Client: The target is a glycoside hydrolase family 19 catalytic domain-containing protein from Chlorobiaceae.

Target sequence: MDINKYRFFVIVQKNIAEKTLDQKQKDGFKYLLAKIEGLDLDKRWAAYIIATVWHDTLCAMQPISEKGSLRHFNNYENCNGNIFLGDGFLYRGRGYVPLVWKDNYQKFGRLLGIDLLGDPEVVLNPEIAWKILIAGMTGGLFTGDNLLKYFNDVNTDWIEARKIINNSDDGEQIAEHAIKFYEAL

Starting minibinder: MDRADKLLYKVFKKVRRSGKPRISLSELLELIREVLEETGEADEDIAREAIDQAEEFIEAYEEK

Modelled complex:
């Protein structure tokens, strides 16, 4: 895939952001576009990855950390491996998609050979956040579903592709953005 | 991340390393004191915010 970045940013600022992107957003897009070009991904895959990051980072296009008080993260206790008091705070969402839950930090830590349980903020490193994003979306490591299931020779399913990430009800909104990103690429 | 959040992150890394499944408010306050000393954080407002959050956290947990 060969991406005209000038045209891409003109279209994105007009049709998706509906305003001028700040420098951090531009840097975030440039980083992801370079990674995607390096893998020579299907254009639909590239568009859906970018749309997922746009949505899940609240348009920042940078790895983010979920915000909230300790009390807020008490709601994450006793779920998905968060069995020790304070695990909800420690293993809150981080990265591009964001990675949540002690079980997921352990799983991706083992995959990458990095102690993510002992130092969960390492997920905010863009190279680490990228490795988690691409492994999760192409390898099905988030939910079991992957990009190939929804975007292949017989399928183009912008709405149901949200199941790669989770079971939330925002699939139609992300699909709308993904189609626009597809047209900008 | 604000400074109180960064301080509490370091505190809960210590909690995790202890291997304890639960921690009391008094233990949490002692760890806050230890991290304040180790980091040299002198801002009283930052320390108070961390303490207030720890108190609210333990109180909310115990209400369940």
């Amino acid at each position: 895939m060969d991406i005209n970045k000038y045209r891409f940013f003109v279209i994105v600022q007009k049709n998706i952001a509906e305003k001028t992107l700040d420098q951090k957003q531009k840097d975030g897009f440039k980083y992801l576009l370079a990674k995607i070009e390096g893998l020579d991904l299907d254009k639909r895959w590239a568009a859906y990855i970018i749309a997922t990051v746009w949505h899940d980072t609240l348009c920042a296009m940078q790895p983010i950390s979920e915000k909230g008080s300790l009390r807020h993260f008490n709601n994450y206790e006793n779920c998905n491996g968060n069995i020790f008091l304070g695990d909800g705070f420690l293993y809150r969402g981080r990265g591009y998609v964001p990675l949540v839950w002690k079980d997921n930090y352990q799983k991706f830590g083992r995959l990458l050979g990095i102690d993510l349980l002992g130092d969960p903020e390492v997920v905010l490193n863009p190279e680490i956040a990228w490795k988690i994003l691409i492994a999760g979306m192409t390898g099905g490591l988030f939910t079991g579903d992957n990009l190939l299931k929804y975007f292949n020779d017989v399928n183009t399913d912008w709405i149901e592709a949200r199941k790669i990430i989770n079971n939330s009800d925002d699939g139609e909104q992300i699909a709308e953005h993904a189609i626009k990103f597809y047209e900008a690429l | 991340m604000d400074r109180a959040d960064k301080l509490l992150y370091k505190v809960f890394k210590k909690v995790r390393r202890s291997g304890k499944p639960r921690i009391s408010l008094s233990e949490l306050l002692e760890l806050i004191r230890e991290v304040l000393e180790e980091t040299g954080e002198a801002d009283e407002d930052i320390a108070r915010e961390a303490i207030d959050q720890a108190e609210e956290f333990i109180e909310a947990y115990e209400e369940k």

Consultant: Every structure and binding effect discussed here is a computed prediction, not a measurement.

Client: Which better describes the M1Y, G19W design: a stronger binder than the start, or a weaker one?

Consultant: Much weaker, by prediction. At the binder's N-terminus, M1 rests against target E121, whereas Y1 only grazes target G68 and S69. Binder D5 also loses target F89. In the loop, W19 reaches target F84 no better than glycine does. Two bulky rings add little contact, and the start remains the incumbent.

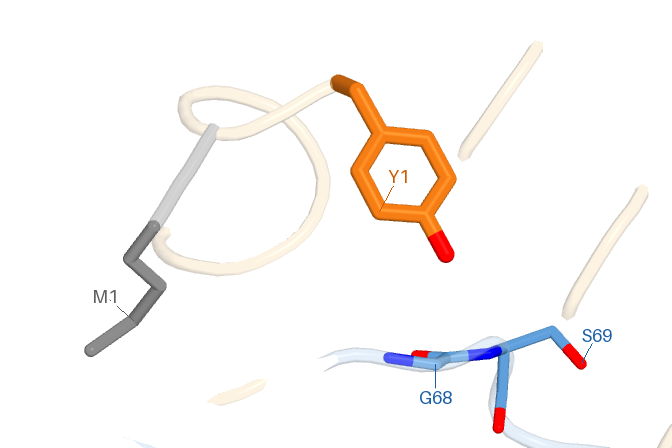
M1Y near target G68 and S69, with the old binder laid onto the new pose; in close-ups, old side chains are gray, new ones orange and target residues blue. Each close-up shows one of several predicted models, with close polar atoms joined by dashes; the text counts only contacts that most of the models share.

Client: Would the D5E, Y9I design bind less well than the incumbent?

Consultant: No, it is predicted to bind about as well, so neither edit stays. On the binder's first helix, E5 keeps the salt bridge to target R92. I9 gives up tyrosine's hydrogen bonds to target D119 and E121 but touches F89 and E121. Those bonds may be dispensable, or offset by a new salt bridge from binder K13 to target E121.

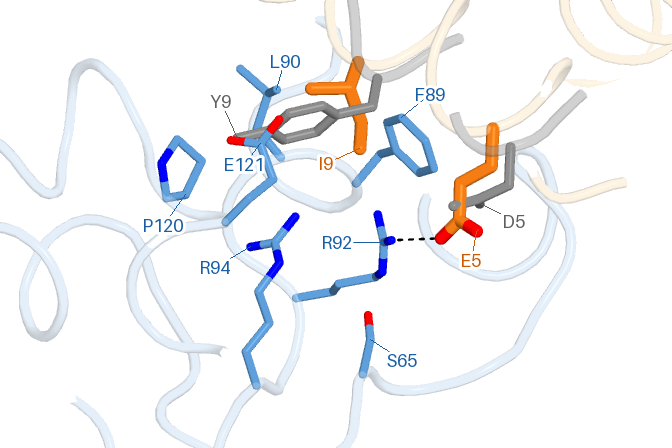
Y9I and D5E with target F89, R92 and E121.

Client: Is the Y9A, R16Q design worth synthesizing for tighter binding?

Consultant: Yes, likely, as predicted binding improves. A9 sheds most of the tyrosine's contacts. Farther along that helix, R16 merely leans on target L90, while Q16 adds F84 and hydrogen-bonds to D87 and Y91. An amide can both donate and accept hydrogen bonds, which may suit this polar pair, though credit cannot be split between the edits. This becomes the incumbent.

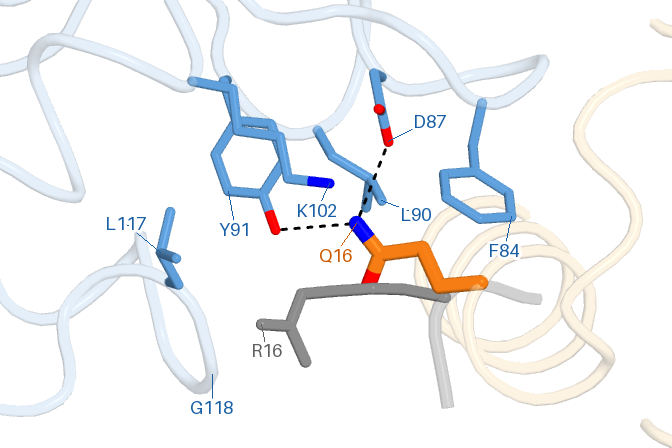
R16Q with target F84, D87, L90 and Y91.

Client: Is the K13R, K64Q design stronger or weaker than the incumbent?

Consultant: Neither; its modelled binding is equivalent. Binder K13 touches target L90 and hydrogen-bonds to the backbone of L117 and G118, while R13 only skims that area. At the binder's C-terminus, Q64 drops lysine's hydrogen bonds to target N74. These bonds apparently contribute little, perhaps because water competes for them. The incumbent stays.

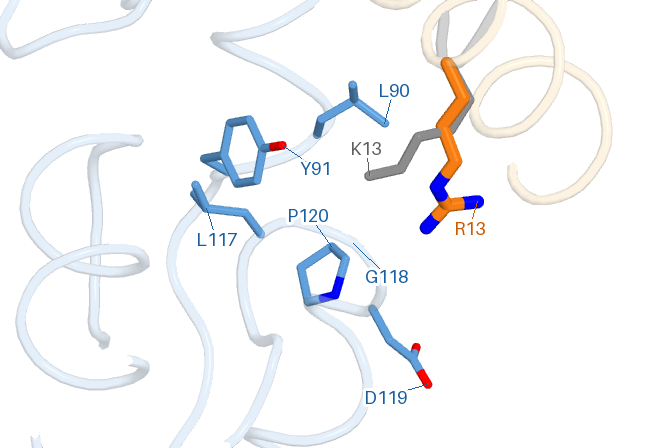
K13R near target L90, L117 and G118.

Client: Would the Q16W, P21A design bind less well?

Consultant: Yes, far less well in the prediction, with no reliable placement on the target. In the incumbent, Q16 bonds to target D87 and Y91, and the loop residue P21 lies against target I83 and F84, sharing a backbone hydrogen bond with L85. Tryptophan may crowd the first site and alanine may loosen the loop, but the new contacts are unknown.

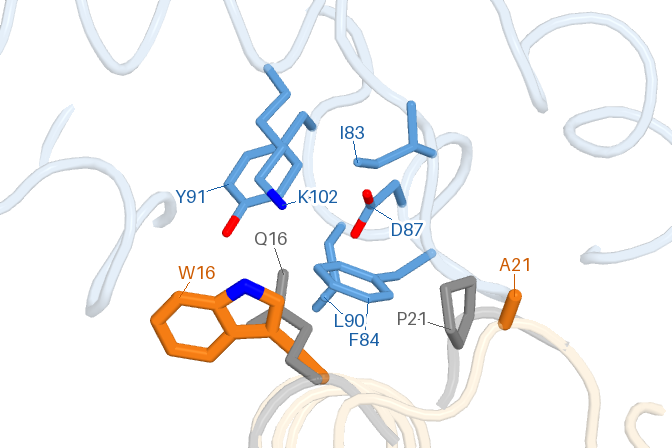
Q16W and P21A with target I83, F84, D87 and Y91.

Client: Is the F12K, P21Y design worth making?

Consultant: No, it is expected to bind far worse, and again its position is uncertain. The incumbent's F12, on the first helix, covers target L70, L85, G86, F89 and L90. A charged lysine would be costly to bury in that hydrophobic patch, although losing the loop proline could also be responsible.

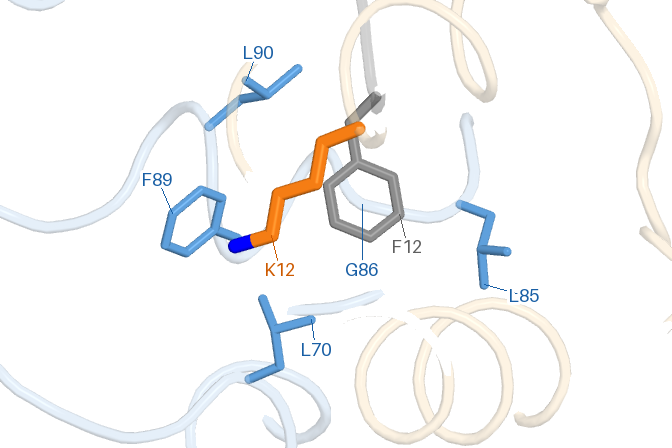
F12K, laid onto the earlier design's pose, with target L70, L85, F89 and L90.

Client: Which describes the Q16R, K64R design, stronger or weaker?

Consultant: Weaker, as computed. Binder R16 keeps a hydrogen bond to target Y91 but loses the one to D87 and brings positive charge near target K102. R64 adds a bond to the backbone of target E77. Repulsion at position 16 is a plausible cause, though not an isolated one. Q16 and K64 stay.

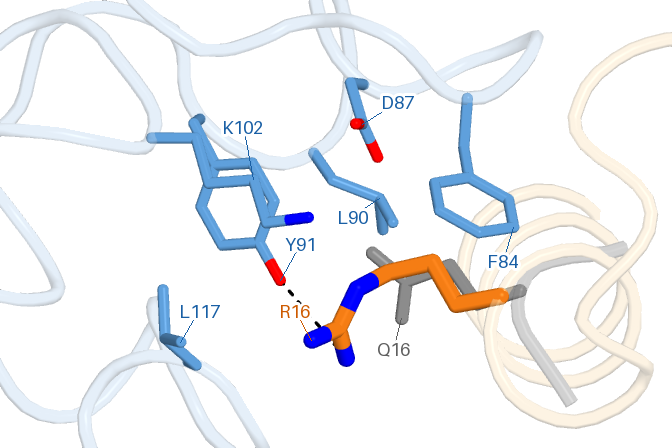
Q16R with target D87, Y91 and K102.

Client: Would the E56D, I58M design bind less well than the incumbent?

Consultant: No, it is expected to bind better. Both edits lie on the binder's third helix. E56 has no lasting target contact, whereas D56 nestles against target R71, forming a salt bridge and a backbone hydrogen bond. The shorter side chain seems to position its charge better. M58 touches target L85 as isoleucine does, and may also contribute. Both carry forward.

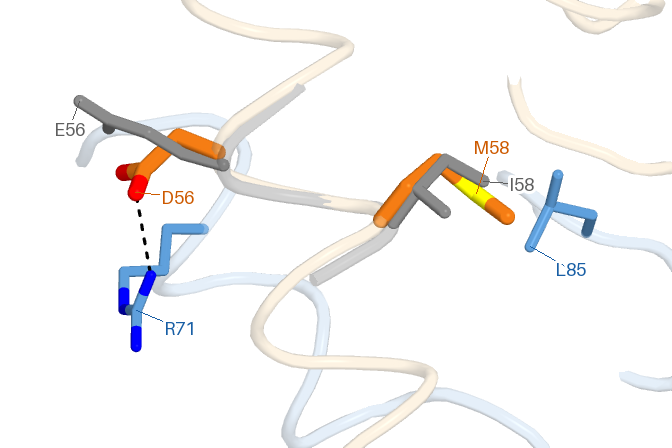
E56D and I58M with target R71 and L85.

Client: Is the D5N, F57I design worth synthesizing?

Consultant: No, its predicted binding is much worse. Binder N5 still touches target F89. On the third helix, F57 spans target L70, N74, E77 and L85, while I57 loses E77 and a backbone hydrogen bond to N74. Binder I23 and Y61 lose contacts too. A branched side chain may be unable to replace the broad, flat ring.

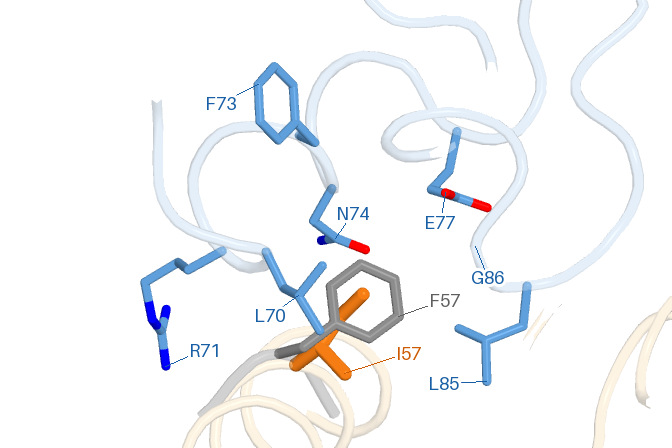
F57I with target L70, N74, E77 and L85.

Client: Is the D56Q, F57E design a stronger binder or a weaker one?

Consultant: Far weaker, in the model. Neutral Q56 forfeits the salt bridge and scarcely reaches target R71. Binder E57 still meets target L70 and L85, but loses N74 and puts negative charge near target E77. Both edits plausibly hurt, one removing an attraction and the other adding a repulsion.

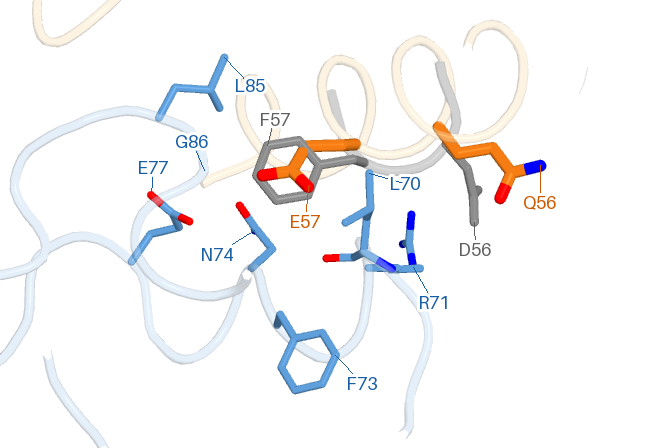
F57E and D56Q with target L70, R71, E77 and L85.

Client: Would the F12I, P21V design bind less well?

Consultant: Yes, the prediction is much worse. Binder I12 retains target G86, F89 and L90 but no longer reaches L70 or L85. V21 loses the proline's hold on the target loop, and binder Q16 loses its bond to target Y91. Both replacements are hydrophobic, which suggests that shape matters too.

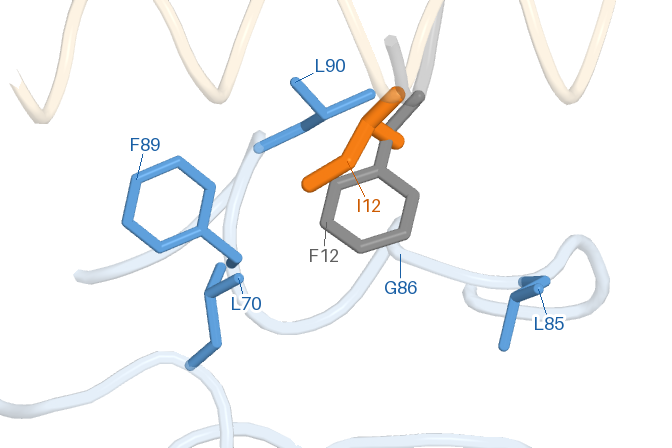
F12I with target L70, L85, G86, F89 and L90.

Client: Is the I23L, Y61T design worth making for tighter binding?

Consultant: Likely yes, since computed binding improves. In the binder's loop, L23 eases away from target L85. On the third helix, T61 trades tyrosine's contacts with target N74, E77 and L85 for a hydrogen bond to N74. Binder A60 gains target N74 and V15 gains F84, though Q16 loses F84. A smaller residue may let the helix settle, but the contacts don't fully explain the gain. This is the new incumbent.

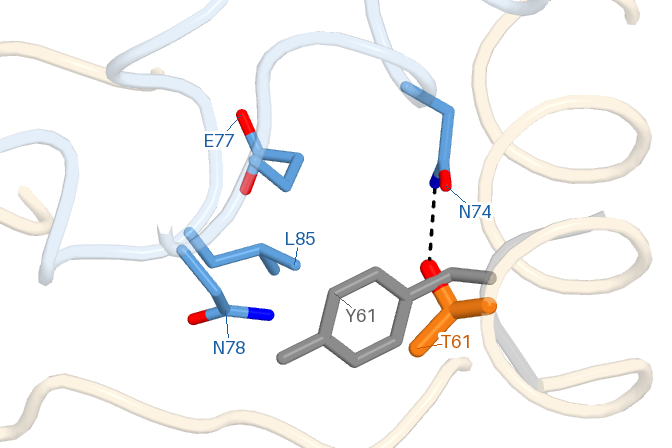
Y61T with target N74, E77 and L85.

Client: Which describes the P21F, E63N design, stronger or weaker?

Consultant: Much weaker, by prediction. Binder F21 still touches target I83 and F84, but the backbone hydrogen bond with L85 disappears, perhaps because proline's rigidity sets up that geometry. Near the end of the third helix, N63 gives up a salt bridge to target R71. Either loss could matter.

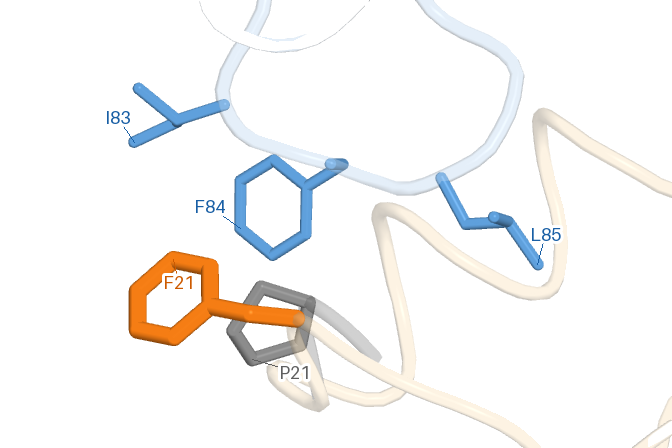
P21F with target I83, F84 and L85.

Client: Would the A9I, A60Y design bind less well than the incumbent?

Consultant: Yes, it is modelled as weaker. Binder I9 makes fuller contact with target F89, L90 and E121, and Y60 adds a hydrogen bond to target N75. However, binder K13 loses target L90, and D56 loses its backbone bond to target R71. The added bulk may displace more useful interactions, so both alanines stay.

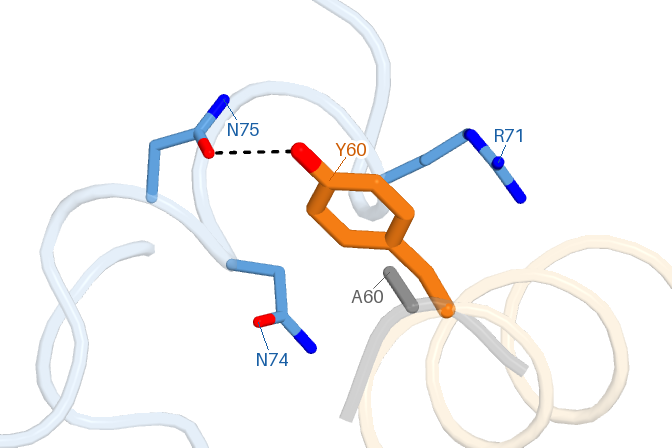
A60Y with target R71, N74 and N75.

Client: Is the D56I, K64R design worth synthesizing?

Consultant: No, it is predicted to bind less well than the incumbent. Binder I56 still touches target R71, but without the salt bridge or backbone hydrogen bond. R64 keeps its bond to the side chain of target N74 and loses the backbone one. The result fits a preference for charge at 56, though K64R also appears in an earlier design modelled as weaker.

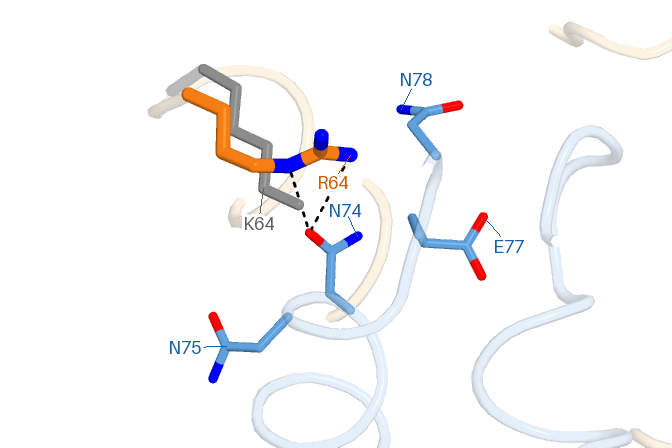
K64R with target N74, N75 and E77.

Client: Is the A9R, F57N design stronger or weaker?

Consultant: Far weaker, according to the prediction. Binder R9 gains a salt bridge to target D119 and contact with L90. N57, however, keeps only target L70, losing N74, E77 and L85. A surface salt bridge seems poor compensation for the missing ring.

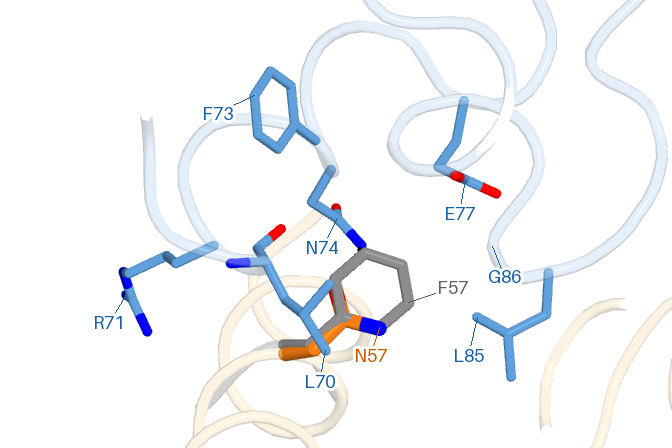
F57N with target L70, N74, E77 and L85.

Client: Which design is best overall?

Consultant: The one carrying Y9A, R16Q, I23L, E56D, I58M and Y61T. It is predicted to bind far better than the start, with a confidently modelled interface.

Final sequence: MDRADKLLAKVFKKVQRSGKPRLSLSELLELIREVLEETGEADEDIAREAIDQAEDFMEATEEK

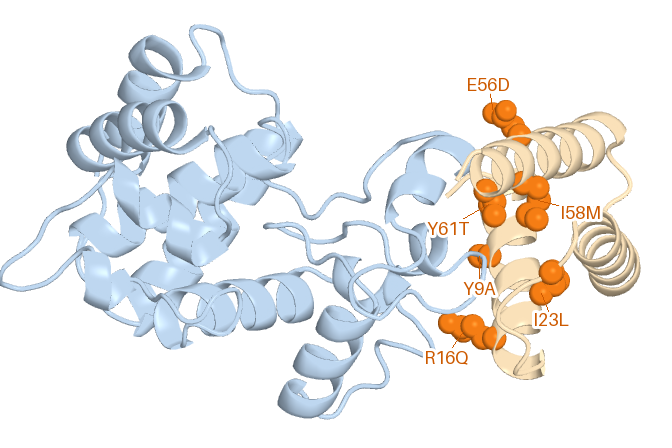
The final complex, with the target pale blue, the binder pale orange and side chains that differ from the start as orange spheres.

Client: What does this target want from a binder?

Consultant: The predictions favor phenylalanines at binder positions 12 and 57, covering the hydrophobic surface of target L70, L85, F89 and L90, and proline at 21, against target I83 to L85. Every design replacing one of these fares far worse, though always alongside another edit.

Around that core, they favor a neutral amide at binder 16 for target D87 and Y91, aspartate at 56 and glutamate at 63 for target R71, and a small hydroxyl side chain at 61 for target N74. Binder positions 13 and 64 look more tolerant.

They argue against enlarging binder 9 and 60 together, adding large aromatics at 1 and 19, burying charge in the hydrophobic patch, and placing like charges beside target K102 or E77.